Reading an antibody interface on a DUF86 domain-containing protein from Leptospira, swap by swap

Target, DUF86 domain-containing protein (Leptospira): MDNKVQYLNQIIEIIDTKVTTFKQNKSRMHTTNYTAEKQVLTRTIEDAIKLAEDIKPVPFSLISDLKALIKQL

Starting antibody Fv, heavy chain then light chain: VH: QVQLVESGPGLVQPSQSLSITCTVSGFGLLLTFIHWVRQSPGKGLEWLGVIEANGNTAYNAAFISRLSITKDNSKSQVFFKMNSLQPNDTAVYYCDRRNYLPGDPDYWGQGTLVTVSA VL: DVLMTQSPLSLPVSLGDQASISCRSSQTLLHSDGNNYLEWYLQKPGQSPKLLIYKGSNRVYGVPDRFSGSGSGTDFTLKISRVEAEDLGVYYCFQTLHTPLTFGGGTKLEIK

Co-folded model of the target and the binder:
Amino acid sequence: MDNKVQYLNQIIEIIDTKVTTFKQNKSRMHTTNYTAEKQVLTRTIEDAIKLAEDIKPVPFSLISDLKALIKQL
Amino acid sequence: QVQLVESGPGLVQPSQSLSITCTVSGFGLLLTFIHWVRQSPGKGLEWLGVIEANGNTAYNAAFISRLSITKDNSKSQVFFKMNSLQPNDTAVYYCDRRNYLPGDPDYWGQGTLVTVSA
Amino acid sequence: DVLMTQSPLSLPVSLGDQASISCRSSQTLLHSDGNNYLEWYLQKPGQSPKLLIYKGSNRVYGVPDRFSGSGSGTDFTLKISRVEAEDLGVYYCFQTLHTPLTFGGGTKLEIK
């Protein structure tokens, strides 16, 4: 069992949920809240990418998908 | 909390199309793989295909000419469509959630029985 | 397609016994990354399958340590060191290296 993998899976699920909610709600958000939330989500995703780069073998597909999510915010 | 629910027609006439909706809750579809599997009394478990986090699909070659899997991430729904059903397509159809990285439990819907009348 | 052959088809046991289930694939499941792309599932009556073992020998989080997977390449074994009532059902092996992904025919673990 790889504790890094379990931890990263939990973060991935959180990211997925928060980005999904963010996309659903962004047309209704005040501009200041939108900018702040986008910045927080971007950092969270970037941190997940750093964790993923430390996994062996490196999960390049996951990293690519996480980078694509940042562009969709 | 994590839940998948398949919703399908129950009874289908021969040569007709099957549409099943997998509705998920407790997780999102942006970073999740959804597999489709069916189970019949005589043939056991058969893998049908997968829709990946990025929306790409892979299909079992035996079904590729008549199978389409799509999704709507914002609705938390995955759509399974299979054309030209025959009686040997009678089975319980499941959607199955896989984490991007292995090691955590998988989650399956309870399945929906599809019967193709003889 | 990769043929997955399980034996036995039915395995009667008494509670507390050790059980051993075999799975053989028609092609190697050992990838160049050093991993075996073989999974084990349990399906209890009236339930969906549940993943127990991934990559040949790794227990999914929450699976009791009385379950162990072993083997490499084309020959794999699932062992249950002390069978409990909750372990009864049908066990499937599943290969994830070659498209289409394929299941074994199942092994029913049942009380003598």
């Amino acid at each position: 069992m790889d504790n890094k993998v379990q931890y990263l899976n939990q973060i991935i699920e959180i990211i997925d949920t928060k980005v999904t909610t963010f996309k659903q709600n962004k047309s209704r958000m005040h501009t200041t809240n939108y900018t702040a939330e986008k910045q927080v989500l971007t950092r969270t995703i970037e941190d997940a990418i750093k964790l993923a780069e430390d996994i062996k073998p490196v999960p390049f597909s996951l990293i690519s998908d996480l980078k694509a999510l940042i562009k969709q915010l | 909390q994590v839940q998948l629910v398949e919703s399908g027609p129950g009874l289908v006439q021969p040569s007709q199309s099957l549409s099943i909706t997998c509705t998920v809750s407790g997780f999102g579809l942006l970073l999740t793989f959804i597999h489709w599997v069916r189970q019949s009394p005589g043939k056991g478990l058969e893998w049908l295909g997968v829709i990946e986090a990025n929306g790409n699909t892979a299909y079992n070659a035996a079904f590729i000419s008549r199978l389409s899997i799509t999704k709507d991430n914002s609705k938390s729904q995955v759509f399974f469509k299979m054309n030209s059903l025959q009686p040997n397509d009678t089975a319980v159809y499941y959607c199955d959630r896989r984490n991007y990285l292995p090691g955590d439990p998988d989650y399956w819907g309870q399945g929906t029985l599809v019967t193709v009348s003889a | 397609d990769v043929l997955m052959t399980q034996s036995p088809l039915s395995l009667p046991v008494s509670l507390g016994d050790q059980a051993s289930i075999s799975c053989r694939s028609s092609q190697t499941l050992l990838h160049s990354d050093g991993n075996n792309y073989l999974e084990w599932y349990l399906q209890k009556p009236g339930q969906s399958p549940k993943l127990l073992i991934y990559k040949g020998s790794n227990r999914v989080y929450g699976v009791p340590d009385r379950f162990s997977g072993s083997g490499s390449g084309t020959d794999f074994t699932l062992k249950i060191s002390r069978v409990e009532a909750e372990d009864l059902g049908v066990y499937y092996c599943f290969q994830t290296l070659h498209t289409p992904l394929t299941f074994g025919g199942g092994t029913k673990l049942e009380i003598k």

Every structure and every binding effect described here is computed; nothing has been measured at the bench.

1. The first variant is N54T, in CDR-H2 of the heavy chain (residues are counted straight along each chain). Asn54 sits at the edge of the interface and makes only light contact with the target's Asp65. The predicted effect of the swap is negative, by a plain margin, so the starting antibody remains the working design. The model can't place the variant on the target with any confidence, which leaves no new contacts to read. Asparagine and threonine are both small and polar, and the one light contact at this position doesn't explain the drop.

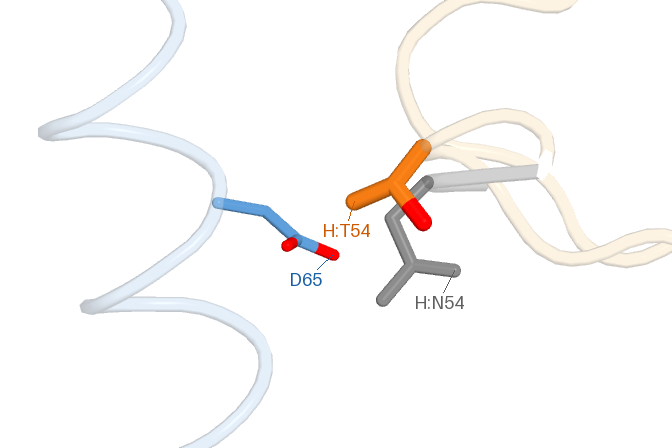
Heavy-chain N54T beside the target's Asp65, with the old side chain in gray, the new one in orange and the target residue in blue. Only one of the repeated predictions is pictured each time, with dashes for its possible hydrogen bonds; the discussion ignores those that don't recur across predictions.

2. Next is G28K, in CDR-H1 of the heavy chain. Gly28 lies close against the target, lightly touching Asp16, Thr17 and Thr20. Here the predicted effect is negative and large, and the swap is dropped. Once again the variant has no trustworthy placement. On charge alone, a lysine near the target's Asp16 might look attractive, so the likelier problem is size: glycine has no side chain, and a long one probably doesn't fit in this close spot.

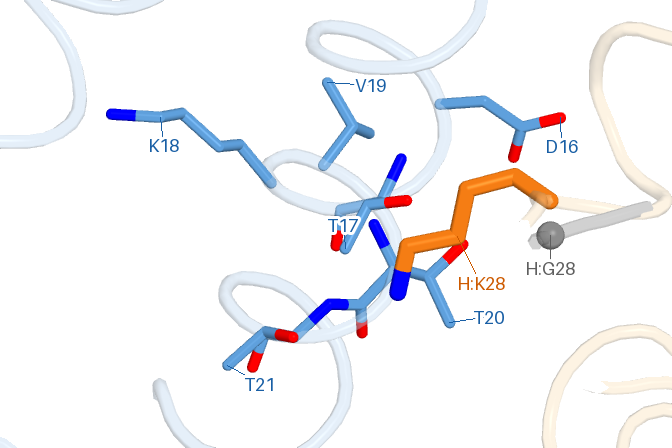
Heavy-chain G28K, laid onto the earlier design's pose, near the target's Asp16, Thr17, Lys18, Val19, Thr20 and Thr21.

3. L101W is in CDR-H3 of the heavy chain. Leu101 packs against the target's Val5, Leu8, Pro59 and Leu62, and its backbone hydrogen-bonds to Asn9. The swap brings a large change, and the predicted effect is positive; Trp101 is carried forward into the working design. The tryptophan covers the same four target residues and now hydrogen-bonds to Asn9 through its side chain. There are small shifts elsewhere, including the loss of light-chain Tyr61's packing on the target's Gln6. The likely reason for the gain is that a large aromatic side chain offers this greasy patch more surface than leucine does.

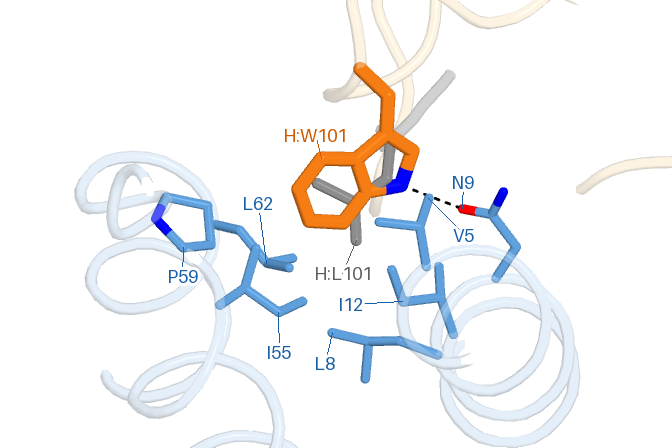
Heavy-chain L101W with the target's Val5, Leu8, Asn9, Ile12, Ile55, Pro59 and Leu62.

4. N99R is two positions earlier in the same heavy-chain loop. In the working design, Asn99 only grazes the target's Asn9. The predicted effect is neutral, about the same as before, so the swap isn't adopted. That is surprising given the new contacts: Arg99 packs on and hydrogen-bonds to the target's Asn9, and forms a salt bridge with Glu13. In exchange, Trp101 loses its hydrogen bond to Asn9. Since heavy-chain Arg97 already pairs with Glu13, a second positive charge may simply add little.

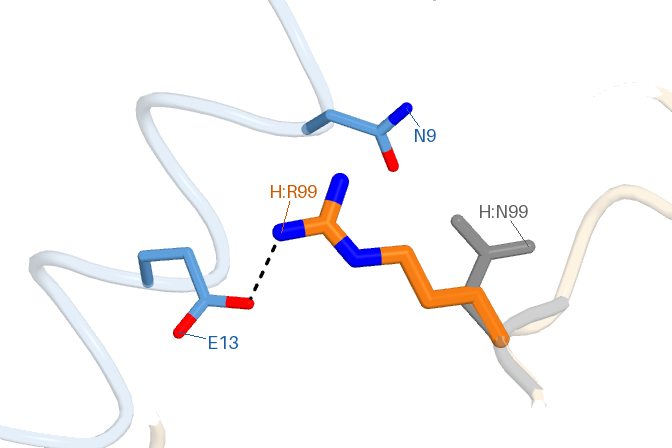
Heavy-chain N99R with the target's Asn9 and Glu13.

5. R97P tests that neighboring arginine, also in CDR-H3. Arg97 holds a salt bridge with the target's Glu13. The predicted effect of this variant is negative, and the fall is large; Arg97 stays. The model offers no reliable placement for the proline version. Proline carries no charge, so it can't answer Glu13 as arginine does, and that is probably at least part of the loss.

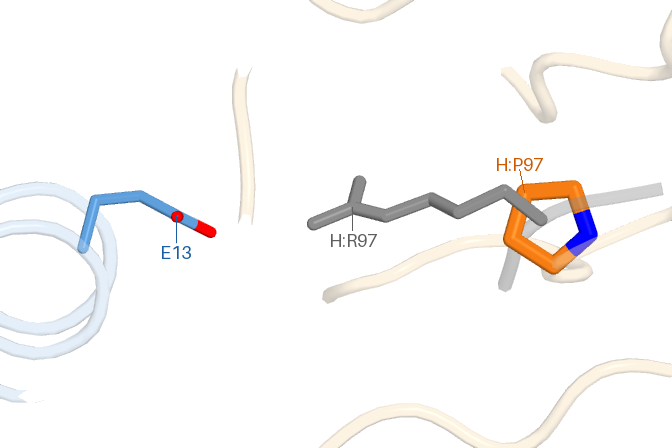
Heavy-chain R97P, laid onto the earlier design's pose, with the target's Glu13.

6. G28I returns to CDR-H1 of the heavy chain. In the current working design, the backbone of Gly28 hydrogen-bonds to the target's Glu13. With isoleucine there, the predicted effect is negative by a large margin, and the swap is set aside. No confident placement comes out of the model. Isoleucine is greasy where lysine was charged, yet both fail here, which fits the idea that any sizeable side chain is a poor match for this position.

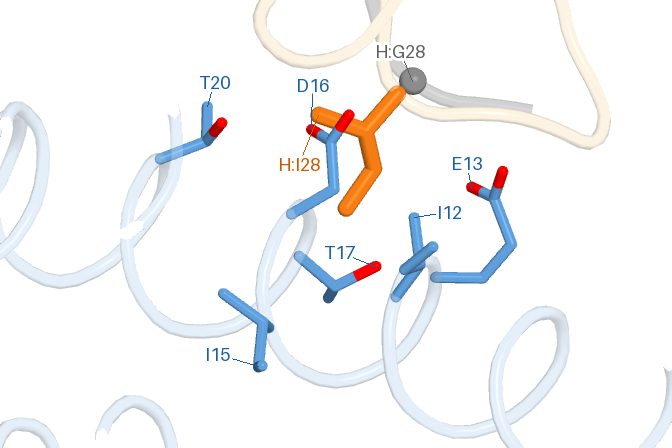
Heavy-chain G28I, laid onto the earlier design's pose, with the target's Ile12, Glu13, Ile15, Asp16, Thr17 and Thr20.

7. L30Y is also in CDR-H1. Leu30 packs on the target's Asp16, Val19 and Leu69, while its backbone hydrogen-bonds to Asp16. For this variant the predicted effect is positive, a plain gain, and Tyr30 joins the working design. The backbone hydrogen bond to Asp16 survives, and the tyrosine packs on Val19, Thr20 and Leu69. Nearby, Leu31 now packs on Asp16 as well, though Gly28 loses its backbone hydrogen bond to Glu13 and Tyr100 its packing on Ser61. A likely reason is that tyrosine, being large, aromatic and partly polar, suits a surface that mixes greasy residues with a threonine.

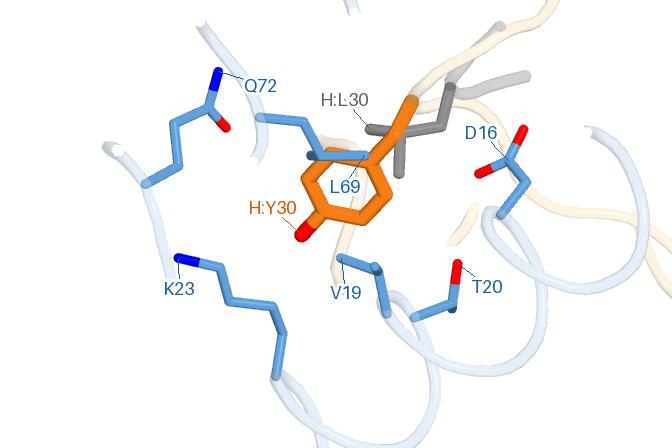
Heavy-chain L30Y with the target's Asp16, Val19, Thr20, Lys23, Leu69 and Gln72.

8. This variant pairs two swaps: heavy-chain L31F in CDR-H1 and light-chain Y54Q in the framework. Leu31 packs on the target's Ile12, Ile15, Asp16, Leu66 and Leu69, and its backbone hydrogen-bonds to Asp16. Light-chain Tyr54 only brushes Met1. Together the predicted effect is negative and large, so neither is kept. Phe31 still packs on all five residues and adds Leu62, but the backbone hydrogen bond to Asp16 disappears, and Gln54 has no steady contact with the target. Further off, Arg97 loses its salt bridge with Glu13 and Asp104 its hydrogen bond to Asn9. Phenylalanine may be too bulky for leucine's place, but this pairing can't show which swap does the harm.

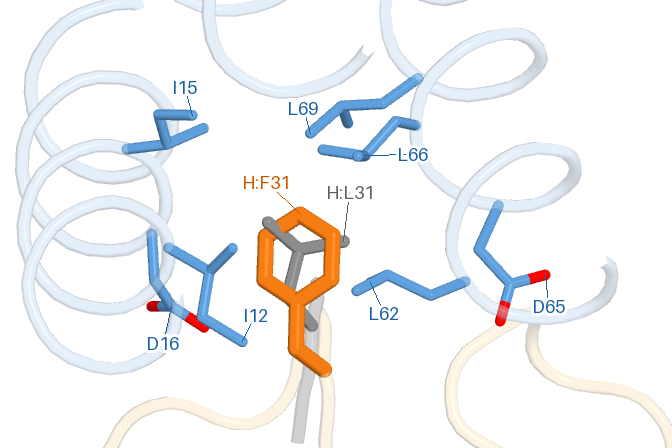
Heavy-chain L31F with the target's Ile12, Ile15, Asp16, Leu62, Asp65, Leu66 and Leu69.

9. R97F/N99T changes two residues in heavy-chain CDR-H3. Arg97 makes the salt bridge with the target's Glu13, and Asn99 lightly touches Asn9 and Glu13. The predicted effect is negative, again by a large margin, and the working design is unchanged. Neither new residue can be placed with confidence. Phenylalanine is large but uncharged, so the loss of the pairing with Glu13 is a reasonable suspect, although the threonine's share remains unknown.

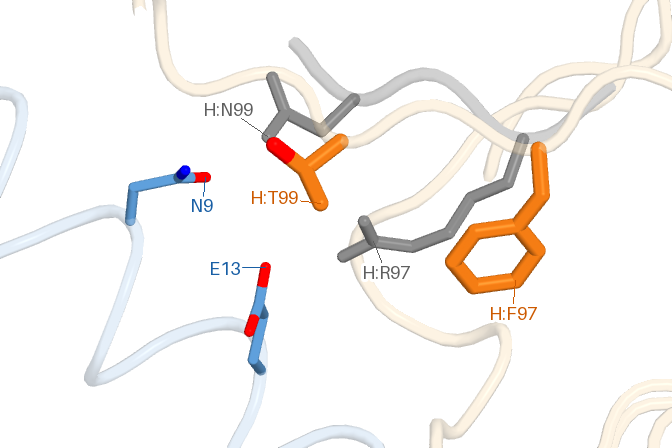
Heavy-chain R97F/N99T, laid onto the earlier design's pose, with the target's Asn9 and Glu13.

10. G28L puts another greasy side chain at position 28 of the heavy chain. Gly28 is back to light contact with the target's Asp16, Thr17 and Thr20. The change is large and the predicted effect is negative, so glycine stays. The model finds no dependable placement. Size again looks like the simplest explanation.

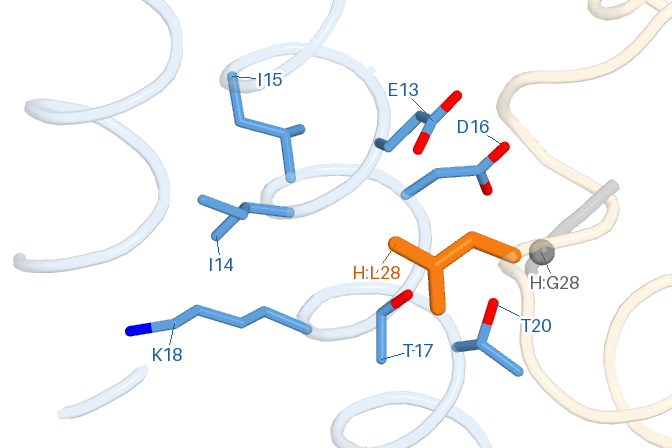
Heavy-chain G28L, laid onto the earlier design's pose, with the target's Glu13, Ile14, Ile15, Asp16, Thr17, Lys18 and Thr20.

11. G103Q/D104N alters two neighbors toward the end of heavy-chain CDR-H3. Gly103 has no steady contact with the target, and Asp104 hydrogen-bonds to Asn9. The predicted effect is positive, a plain gain, and both swaps enter the working design. The new contacts are slim: Gln103 lightly touches Val5, while Asn104 grazes Gln6 and Asn9 without keeping the hydrogen bond. These contacts don't account for the improvement, and since the two swaps arrive together, neither can be given the credit.

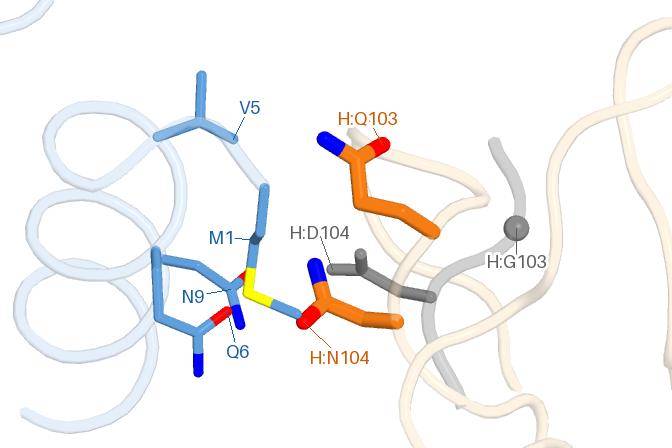
Heavy-chain G103Q/D104N with the target's Met1, Val5, Gln6 and Asn9.

12. G28L/Y30T makes two changes in heavy-chain CDR-H1. Gly28 lightly touches the target's Asp16, Thr17 and Thr20; Tyr30 packs on Val19, Thr20 and Leu69, with a backbone hydrogen bond to Asp16. The predicted effect is negative and large, and both are dropped. No confident placement is available. Leu28 alone has already brought a large loss, so it could be enough to explain this one. Threonine is also much smaller than tyrosine, but its own effect can't be read here.

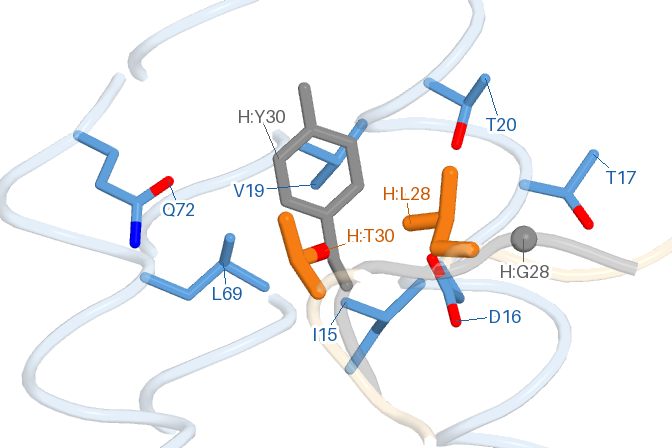
Heavy-chain G28L/Y30T, laid onto the earlier design's pose, with the target's Ile15, Asp16, Thr17, Val19, Thr20, Leu69 and Gln72.

13. This variant joins heavy-chain L31I to light-chain Y61R, in CDR-L2. Leu31 packs on the target's Ile12, Ile15, Asp16, Leu66 and Leu69 and makes its backbone hydrogen bond to Asp16; Tyr61 packs on Met1. The predicted effect is negative, with a large drop, and the working design stands. Ile31 keeps the backbone hydrogen bond and most of the packing, but trades Ile15 for Asp65. Arg61 gives up Met1 and hydrogen-bonds to Gln6 instead, while heavy-chain Asn99 loses a hydrogen bond to Asn9. Isoleucine is as greasy as leucine but shaped differently, which may matter in such a well-packed spot; the arginine could equally be at fault.

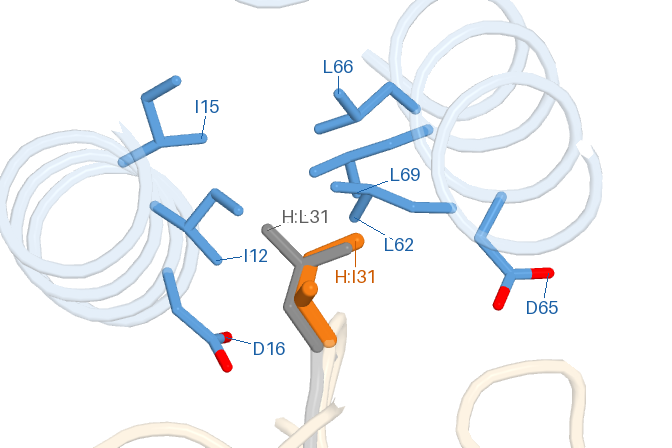
Heavy-chain L31I with the target's Ile12, Ile15, Asp16, Leu62, Asp65, Leu66 and Leu69.

14. Y61A tests that light-chain position alone. Tyr61 packs on the target's Met1. The predicted effect is neutral, and the tyrosine is retained. Ala61 has no steady contact with the target, and Asn99 of the heavy chain again loses its hydrogen bond to Asn9. Alanine is too small to replace the tyrosine's packing, so the contact with Met1 probably contributes little to the predicted binding.

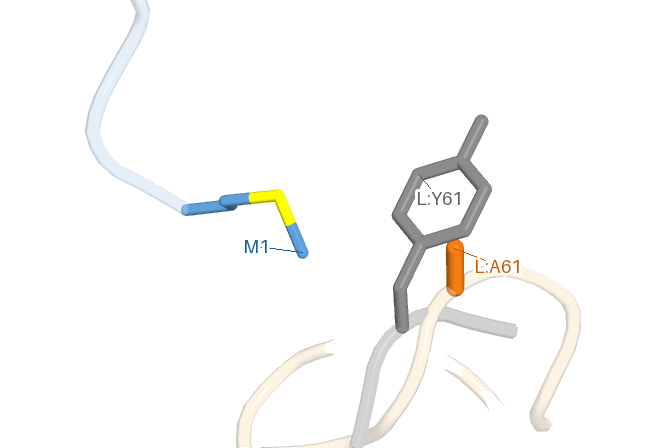
Light-chain Y61A with the target's Met1.

15. G28Y places an aromatic residue at heavy-chain position 28, where glycine lightly touches the target's Asp16, Thr17 and Thr20. The predicted effect is negative, and the size of the loss is large. The swap goes no further, and the variant can't be placed reliably. A ring that serves well at position 30 doesn't serve here, probably because there is too little room for it.

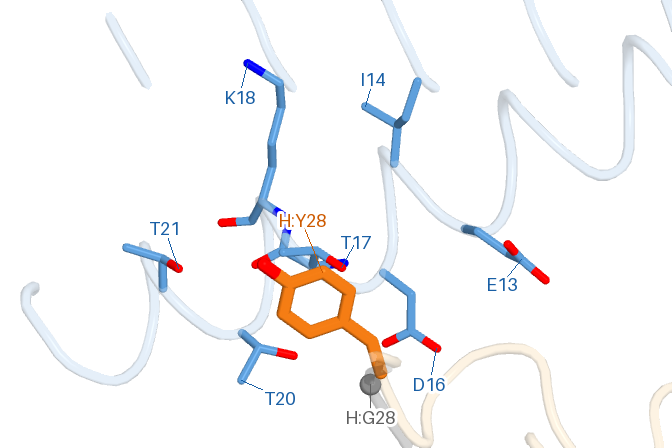
Heavy-chain G28Y, laid onto the earlier design's pose, with the target's Glu13, Ile14, Asp16, Thr17, Lys18, Thr20 and Thr21.

16. L29H is the next residue along in CDR-H1. Leu29 meets the target through its backbone, which hydrogen-bonds to Asp16. With histidine, the predicted effect is negative and large, so leucine stays. The backbone of His29 actually hydrogen-bonds to both Asp16 and Thr20, and Tyr30 gains packing on Lys23. Against that, Leu31 no longer packs on Ile15, and Thr32 loses its hydrogen bond to Asp16. Histidine is more polar than leucine and may unsettle the loop, though the contacts alone don't explain so large a fall.

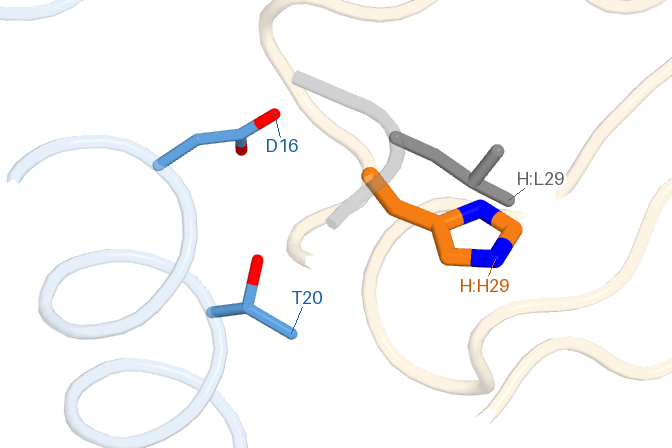
Heavy-chain L29H with the target's Asp16 and Thr20.

17. G28L/Y30F revisits both CDR-H1 positions. Gly28 has its light contacts with the target's Asp16, Thr17 and Thr20, and Tyr30 packs on Val19, Thr20 and Leu69 while its backbone hydrogen-bonds to Asp16. The predicted effect is negative by a large margin, and neither swap is kept. The variant lacks a confident placement. Phenylalanine keeps the ring and loses only the hydroxyl, but with Leu28 present, already costly alone, nothing firm can be said about it.

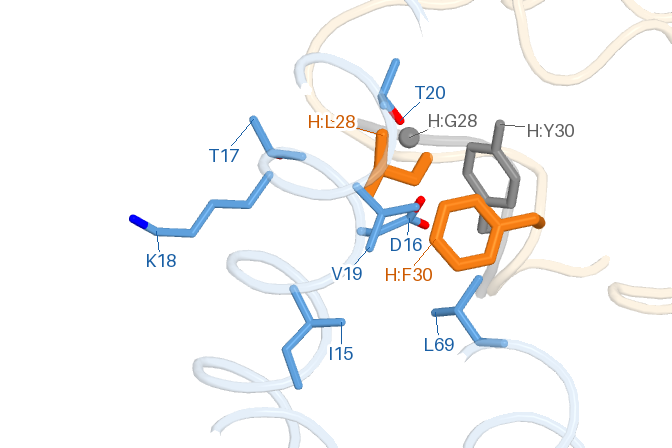
Heavy-chain G28L/Y30F, laid onto the earlier design's pose, with the target's Ile15, Asp16, Thr17, Lys18, Val19, Thr20 and Leu69.

18. R97S goes back to the CDR-H3 arginine and its salt bridge with the target's Glu13. The predicted effect is negative, a plain loss, and Arg97 remains. Ser97 has no steady contact with the target. On the light chain, Tyr61 picks up a hydrogen bond from its side chain to the backbone of the target's Asp2, which evidently doesn't make up the difference. Serine is short and uncharged, so losing the pairing with Glu13 is the likely cause.

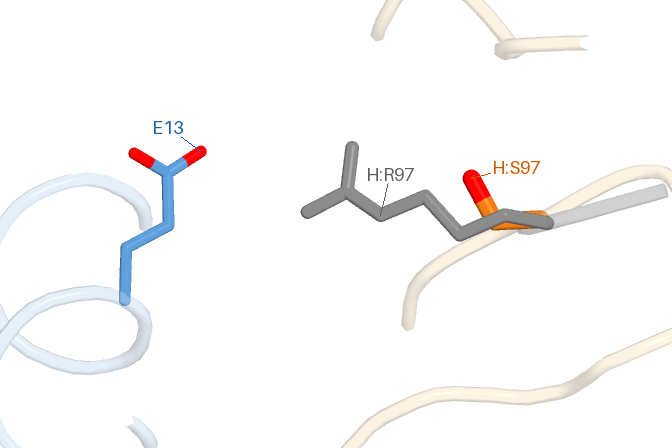
Heavy-chain R97S with the target's Glu13.

The best design overall is therefore the one carrying L30Y, L101W and G103Q/D104N, all in the heavy chain, with the light chain unchanged. Compared with the starting antibody, the predicted effect is positive and large, and the model places this complex with confidence.

Final antibody Fv, heavy chain then light chain: VH: QVQLVESGPGLVQPSQSLSITCTVSGFGLYLTFIHWVRQSPGKGLEWLGVIEANGNTAYNAAFISRLSITKDNSKSQVFFKMNSLQPNDTAVYYCDRRNYWPQNPDYWGQGTLVTVSA VL: DVLMTQSPLSLPVSLGDQASISCRSSQTLLHSDGNNYLEWYLQKPGQSPKLLIYKGSNRVYGVPDRFSGSGSGTDFTLKISRVEAEDLGVYYCFQTLHTPLTFGGGTKLEIK

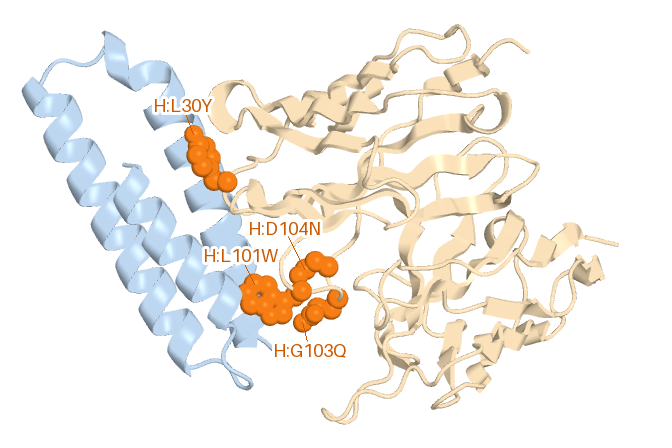
The whole final complex, with the target in pale blue, the binder in pale orange and the side chains that differ from the start as orange spheres.

What does this target want from a binder? The predictions favor a heavy chain that does most of the work, through CDR-H1 and CDR-H3.

In CDR-H3, position 101 wants a large aromatic side chain: tryptophan covers the greasy patch around the target's Val5, Leu8, Pro59 and Leu62. Position 97 wants a positive charge to meet Glu13. Proline and serine each lose ground there, and phenylalanine does too in a paired variant. A second arginine at position 99 adds no predicted benefit. Gln103 and Asn104 are worth keeping as a pair, for reasons the contacts don't reveal.

In CDR-H1, position 28 should stay glycine; lysine, isoleucine, leucine and tyrosine all bring large predicted losses. Tyrosine at position 30 improves on leucine, while threonine and phenylalanine were tried there only alongside the costly Leu28, so they remain open questions. Leucine at position 29 is favored over histidine. Leucine at position 31 looks well matched to the target's Ile12, Ile15, Leu66 and Leu69, but its two replacements each came with a light-chain swap, so that lesson is tentative.

At the edges, Asn54 in CDR-H2 is better left alone than changed to threonine. Light-chain Tyr61 tolerates alanine with little predicted change, which makes it a lower priority than the heavy-chain positions. Above all, the predictions warn against adding bulk at Gly28 or giving up the charge at Arg97.